A nanobody against an addiction module antidote protein

The target is an addiction module antidote protein from Pseudomonadota.

Target sequence: MPIQTEPFDAARYLESPEAQAELLSDAFQNGDASYIATTLGVIARARGMTLVAREAGVTREALYRTLSAEGDPKLSTLLGVMKALNISLHAEMRQ

Starting nanobody, numbered sequentially along its chain: QLQLVESGGGLVQPGGSLRLSCEASGSTSDIYATAWYRQAPGKQRELVAWIILRTATNYADSVKGRFTISRDNAKNTVYLQMNSLRPEDTAIYYCAAEQFGRDGRDTHWGKGTPVTVSS

Predicted starting complex, target first:
């Protein structure tokens, strides 16, 4: 009798660059600023908050505050984080 | 600090429906994923469904098409809508949440809510 024993692996899903880009694209398309900040925060933590903060040129504490539901990141911070994550920003006309 | 409380379980006939709720309280910030597991007597606990943030979802093959996981951020609540229930869905259903902690990721479990599908 086969038993489904696969563990929950949300962390493994979040480590996938493709999943990270999809989550962020959904946030930009369907979310508000708070959700976008939260989504970036989740991705940054999955990739390593200290590393992302260093590459984005901000302190780790500033990232925790800015990339939260209560945060409102400056555009420069947003772009720095996306660059640190190797995620490109692209614009399309709404259909 | 983080507490998860499941509700909505009960006795239902085959073909029926139930909606389980998993309400998170306490330190709910930094929860990035929530999952439903189930455990029937004498069996290993098995993953049923998970949701990451608001929209990324996955399901066990045995429940795909019958169960739907969803999230209401305003209430810090994750739901499992269970339709077309079968006797083999009988189990204690557990909510689990993954949260970033000081040592990486922490998993928190609820106490479970029993579901019985029986004529």
């Amino acid at each position: 009798m086969p038993i489904q024993t696969e563990p929950f692996d949300a962390a493994r899903y979040l480590e996938s660059p493709e999943a990270q880009a999809e989550l962020l694209s959904d946030a930009f398309q369907n979310g508000d600023a708070s959700y976008i900040a939260t989504t970036l925060g989740v991705i940054a933590r999955a990739r390593g908050m200290t590393l992302v903060a260093r590459e984005a040129g901000v302190t780790r504490e500033a990232l925790y505050r800015t990339l939260s539901a209560e945060g409102d990141p400056k555009l420069s911070t947003l772009l720095g984080v996306m660059k640190a994550l190797n995620i490109s920003l692209h614009a399309e006309m709404r259909q | 600090q983080l507490q998860l409380v499941e509700s909505g379980g009960g006795l239902v006939q085959p073909g029926g429906s139930l909606r389980l709720s998993c309400e998170a309280s306490g330190s709910t910030s930094d929860i990035y994923a929530t999952a439903w597991y189930r455990q029937a007597p004498g069996k290993q606990r098995e993953l049923v469904a998970w949701i990451i943030l608001r929209t990324a979802t996955n399901y066990a093959d045995s429940v795909k098409g019958r169960f739907t996981i969803s999230r209401d951020n305003a209430k810090n609540t994750v739901y499992l809508q269970m339709n077309s229930l079968r006797p083999e869905d009988t189990a204690i259903y557990y909510c689990a949440a993954e949260q970033f902690g000081r040592d990486g990721r922490d998993t928190h479990w609820g106490k479970g809510t029993p579901v019985t599908v029986s004529s």

All structures and binding outcomes here are computed predictions, not laboratory measurements.

1. The starting binder, the first incumbent, is changed by Y to F at position 32 in CDR1 and, in CDR2, I to L at 52 and L to I at 53. Y32 touches target L14 and V42; I52, target A10, Y13 and L23; and L53, target L23, Y35, T39 and V42. What follows for predicted binding is severe impairment. The candidate cannot be placed reliably, which suggests that shape matters here as well as hydrophobicity.

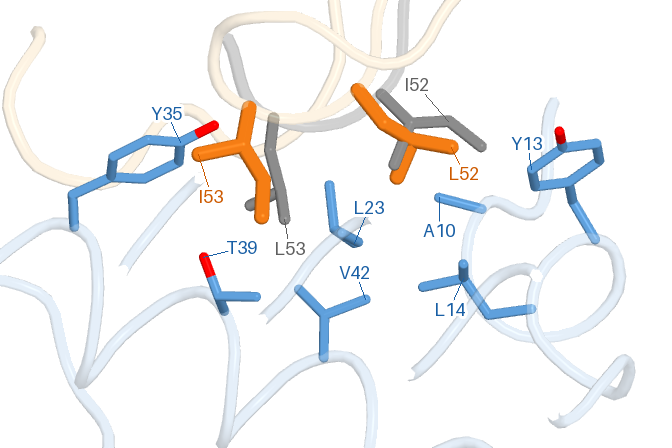
L to I at 53 and I to L at 52, old side chains gray and new orange, with target Y13, L23 and Y35 in blue. These views use one predicted model apiece and draw its polar contacts as dashes; some don't hold up in repeat predictions, and the text doesn't count them.

2. The changes are A to I at position 33 in CDR1, A to L at framework position 35, and E to Y at 98 in CDR3. All three original residues contact target F8. Predicted affinity stands below that of the incumbent. I33 and L35 still meet target F8, while I33 and Y98 reach target A10. The added bulk may crowd the space around that ring.

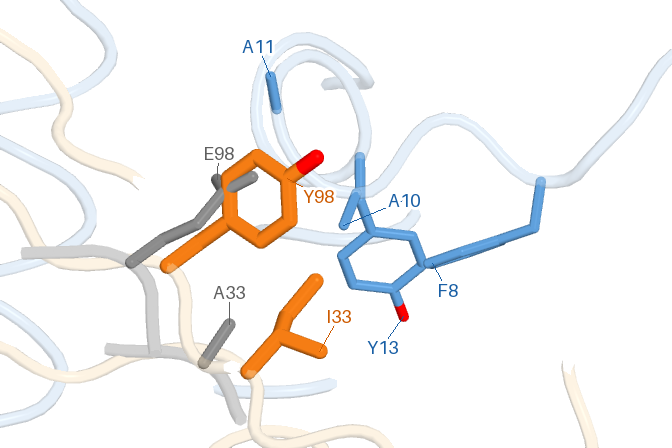
E to Y at 98 and A to I at 33, with target F8 and A10.

3. This candidate carries R to P at position 54 in CDR2, with R to Y at 105 and D to F at 106 in CDR3. R54 rests against target Y35 and makes a backbone hydrogen bond to it, R105 pairs with target E15, and D106 has no steady partner. The computed binding outcome, against the incumbent, is a large loss. No dependable complex emerges. Proline, which restricts the backbone and lacks an amide hydrogen, is one possible cause.

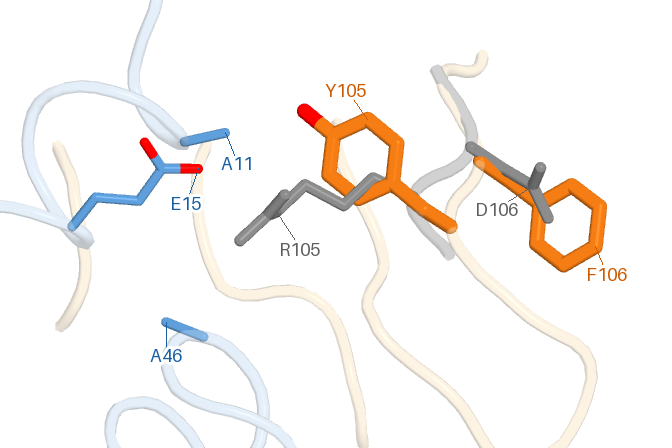
R to Y at 105 and D to F at 106, overlaid on the earlier pose beside target A11, E15 and A46.

4. R to Y at position 105 now comes alone, replacing the salt bridge partner of target E15. The predicted consequence for complex formation is no real difference, so the incumbent stays. Y105 lies against target A11, perhaps offsetting the lost charge pair.

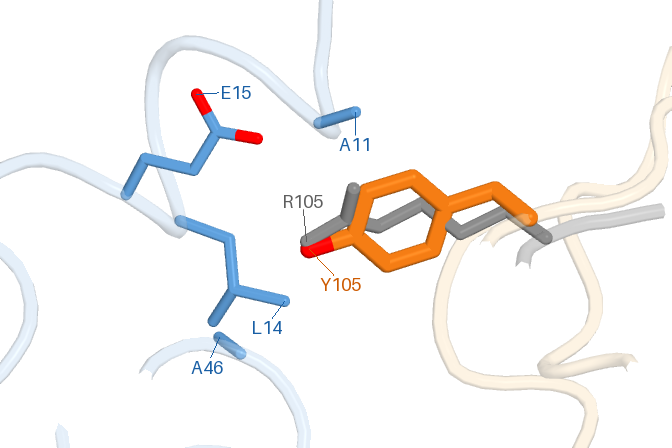
R to Y at 105, with target A11, L14 and E15.

5. R to Y at position 105 is joined by I to T at 52 and L to Y at 53. The arginine pairs with target E15, while I52 and L53 cover the patch around target Y13, L23 and Y35. Set against the incumbent, the candidate's modelled binding is judged far worse. Its placement is uncertain. Since Y105 alone is neutral, suspicion falls on the smaller, polar threonine or the bulky tyrosine at 53.

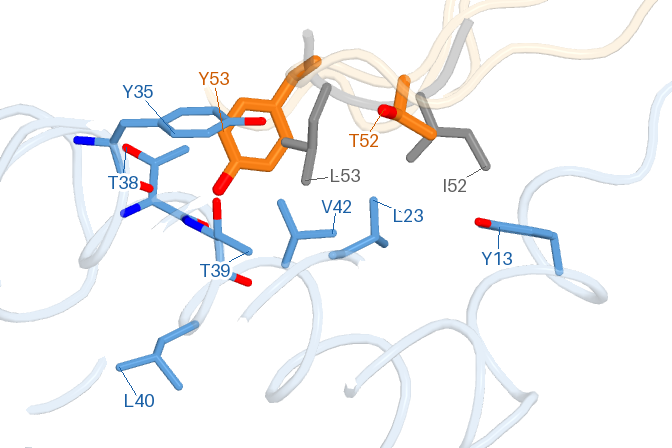
L to Y at 53 and I to T at 52, overlaid on the earlier pose beside target Y13, L23 and Y35.

6. The binder is changed by D to E at position 30 and A to F at 33 in CDR1, and W to A at 50 in CDR2. The old residues meet target R45 (by salt bridge), F8 and Y13, respectively. What follows for expected binding is impairment. The binder shifts, with F33 and A50 against target F8, and E30 bonded to the backbone of target A69 but close to the acidic target E70. Repulsion and the missing tryptophan ring may both contribute.

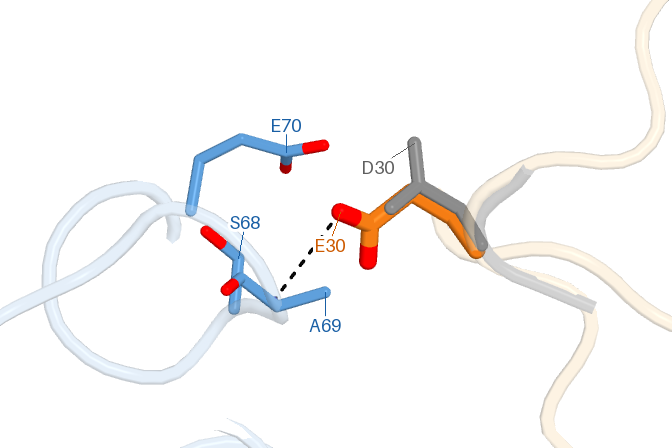
D to E at 30 near target S68, A69 and E70, with the old binder overlaid on the new pose.

7. The change is R to Y at position 102, a CDR3 site without a steady target contact. Predicted affinity stands above that of the incumbent, and Y102 is carried forward. The ring lies against target E61 and Y64, while binder D30 leaves target R45 for S68 and A69. The tyrosine probably gives the loop an additional foothold.

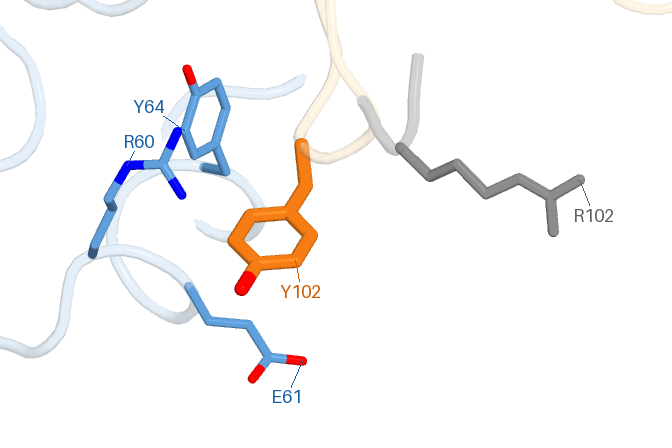
R to Y at 102 near target R60, E61 and Y64, with the old binder overlaid on the new pose.

8. This candidate combines R to V at position 54 with G to W at 104 and R to Q at 105. R54 holds target Y35, G104 grazes target R45, and R105 presses against that same positive residue. The computed binding outcome, relative to the incumbent, is a loss. The binder shifts, V54 touches target Y35 without the backbone hydrogen bond, and neither W104 nor Q105 finds a lasting partner. The lost contacts may outweigh any relief from repulsion.

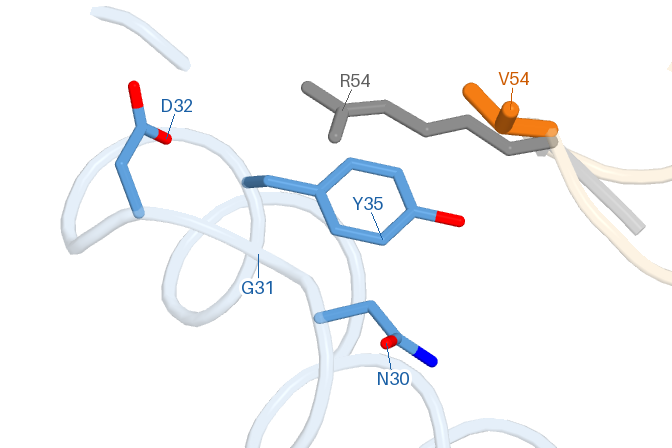
R to V at 54, with target N30, D32 and Y35.

9. The changes are I to M at position 52 and, in CDR3, F to L at 100 and R to F at 105. I52 touches target A10, Y13 and L14; F100, target G41, V42, R45, M49 and Y64; and R105, target R45. The predicted consequence for complex formation is a gain, and all three are kept. M52 retains its partners, L100 keeps target G41, V42 and R45, and F105 covers target L14, V42 and R45. Replacing a repulsive charge with nonpolar contact plausibly helps, though this candidate cannot apportion credit.

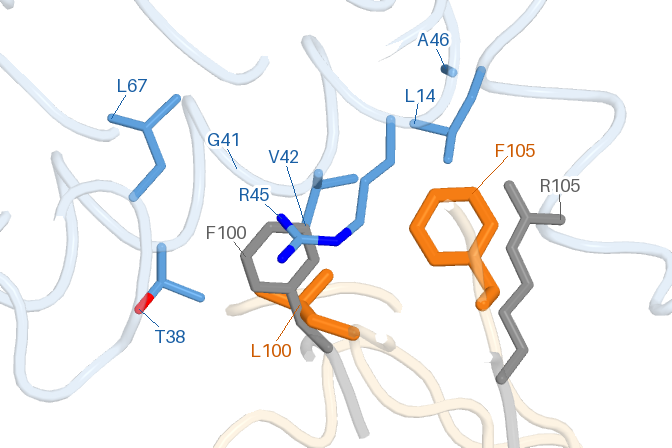
F to L at 100 and R to F at 105, with target L14, V42 and R45.

10. This candidate has Y to F at position 32 and T to I at both 55 and 57 in CDR2. Y32 contacts target L14 and V42, T55 contacts target D26, and T57 has no steady partner. Against the incumbent, its modelled binding is judged better, and all three changes carry forward. F32 meets target F8 and V42, I55 spans target E22, L23 and D26, and I57 stays unengaged. Binder R54 gains a salt bridge to target D26. Fuller coverage of that helix is a likely contributor.

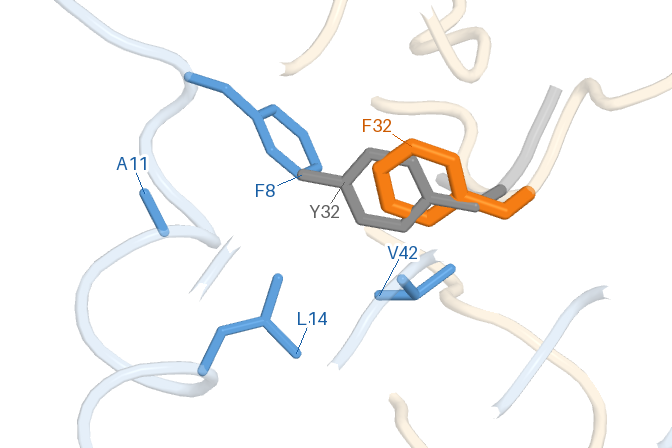
Y to F at 32, with target F8, L14 and V42.

11. The binder is changed by I to S at position 55, where isoleucine lies along target E22, L23 and D26. What follows for predicted binding is impairment. Serine only brushes the surface, and the bridge from binder R54 to target D26 disappears. Despite the nearby acids, the site seems to reward nonpolar bulk, which can rest on their carbon stems and on the leucine.

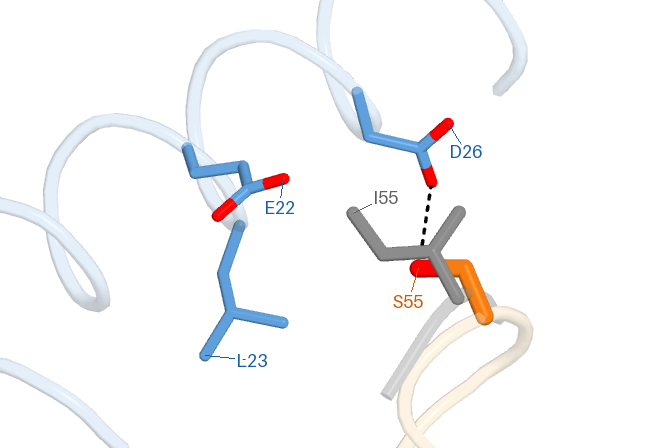
I to S at 55, with target E22, L23 and D26.

12. The changes are M to I at position 52, Y to R at 102 and F to Y at 105. M52 touches target F8, A10, Y13 and L14; Y102, target R60, E61 and Y64; and F105, target L14, V42 and R45. Expected affinity stands about level with that of the incumbent, which is retained. I52 loses only target F8, R102 forms a salt bridge with target E61 and touches Y64, and Y105 preserves the ring's contacts. Each replacement apparently does similar work, although opposing effects could cancel.

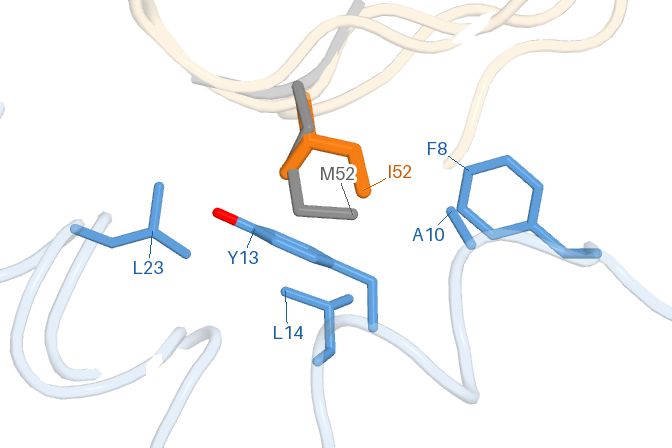
M to I at 52, with target F8, A10, Y13 and L14.

13. The change is D to E at position 106, a CDR3 residue with no regular target partner. The computed binding outcome, compared with the incumbent, is a wash, and D106 stays. Glutamate is equally unengaged, so its extra length probably goes unused.

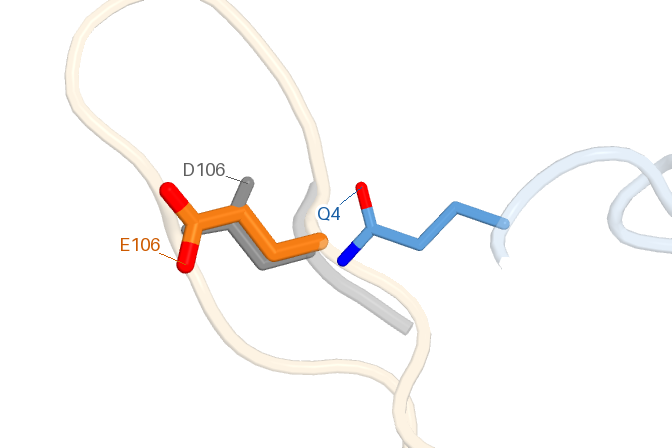
D to E at 106, with target Q4.

14. This candidate carries S to L at position 29 in CDR1, where serine just grazes target E70. The predicted consequence for complex formation is no appreciable difference, and S29 stays. Leucine reaches target A69 and E70, but contact with this loop evidently adds little.

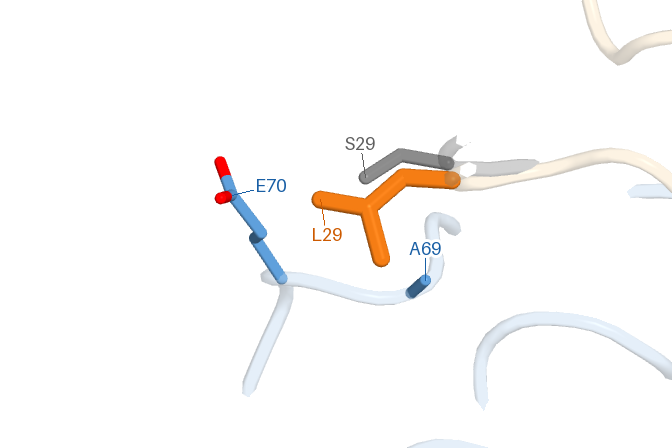
S to L at 29, with target A69 and E70.

15. The changes are R to W at position 54 and, in CDR3, G to E at 101 and Y to L at 102. R54 engages target D26, N30 and Y35; the G101 backbone bonds to target R45; and Y102 touches target R60 and Y64 and hydrogen-bonds to E61. Beside the incumbent, the candidate's modelled binding is judged far worse. The backbone bonds at 54 and 101 survive, but W54 keeps only target Y35 and L102 only target Y64. Losing the polar links to both target acids may explain the drop.

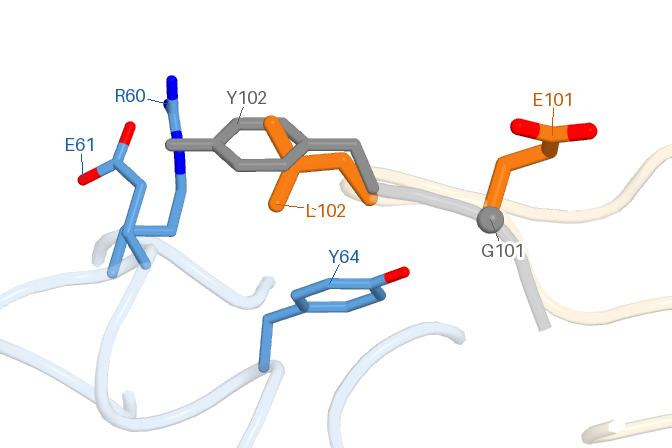
Y to L at 102 and G to E at 101, with target R60, E61 and Y64.

16. The binder is changed by F to R at position 105, whose ring covers target L14, V42 and R45. What follows for predicted binding is severe impairment. Arginine finds no stable partner and the binder shifts. A positive side chain seems poorly suited to a hydrophobic patch bordered by target R45.

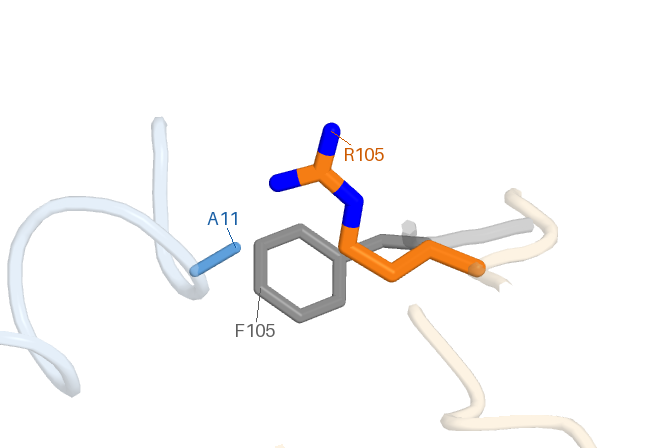
F to R at 105 near target A11, with the old binder overlaid on the new pose.

17. This candidate combines L to I at position 53, L to F at 100 and Y to R at 102. L53 touches target L23, Y35, T39 and V42; L100, target G41, V42 and R45; and Y102, target R60, E61 and Y64. Predicted affinity stands far below that of the incumbent. In a shifted complex, I53 loses target L23, R102 approaches the like-charged target R60, and F100 reaches target L14 as binder F105 lets go of it and of target V42. Competition between the rings is possible, but no change is isolated.

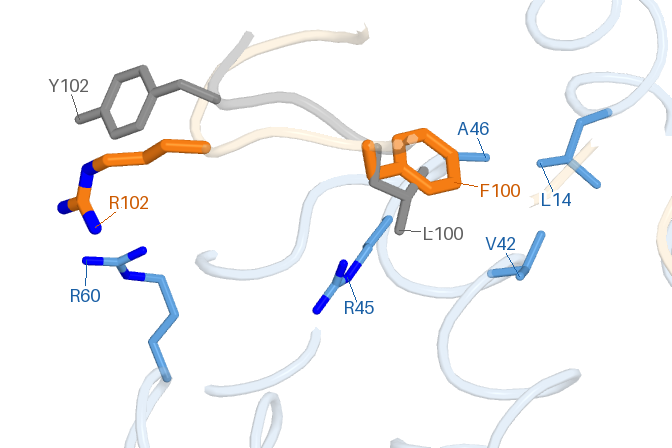
L to F at 100 and Y to R at 102 near target L14, V42 and R60, with the old binder overlaid on the new pose.

The best design overall is candidate 10, predicted to bind far better than the start. It differs by F32, M52, I55, I57, L100, Y102 and F105.

Final sequence: QLQLVESGGGLVQPGGSLRLSCEASGSTSDIFATAWYRQAPGKQRELVAWIMLRIAINYADSVKGRFTISRDNAKNTVYLQMNSLRPEDTAIYYCAAEQLGYDGFDTHWGKGTPVTVSS

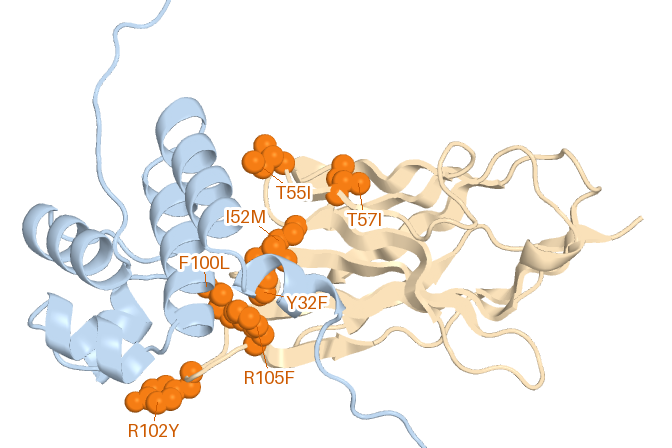
The whole final complex, target pale blue and binder pale orange, with side chains that differ from the start as orange spheres.

The predictions favor a binder that covers the target's hydrophobic F8, Y13, L14, L23 and V42, using F32, W50, M52, L53 and L100. Single changes give the clearest support to nonpolar bulk at binder position 55, a ring at 105 and tyrosine at 102. Context matters, since tyrosine at 105 adds nothing to the starting design, and arginine at 102 is tolerated in one combination. Polar links complete the modelled interface: binder R54 to target D26 and Y35, G101 to target R45, Y102 to target E61, D103 to target R60, and D30 to the backbone of target A69.

In the final setting, the predictions disfavor serine at binder position 55 and arginine at 105. On the weaker evidence of combined changes, they also favor keeping W50, L53 and R54, and leaving positions 33 and 35 small. The changes tried alone at 29 and 106 make little computed difference.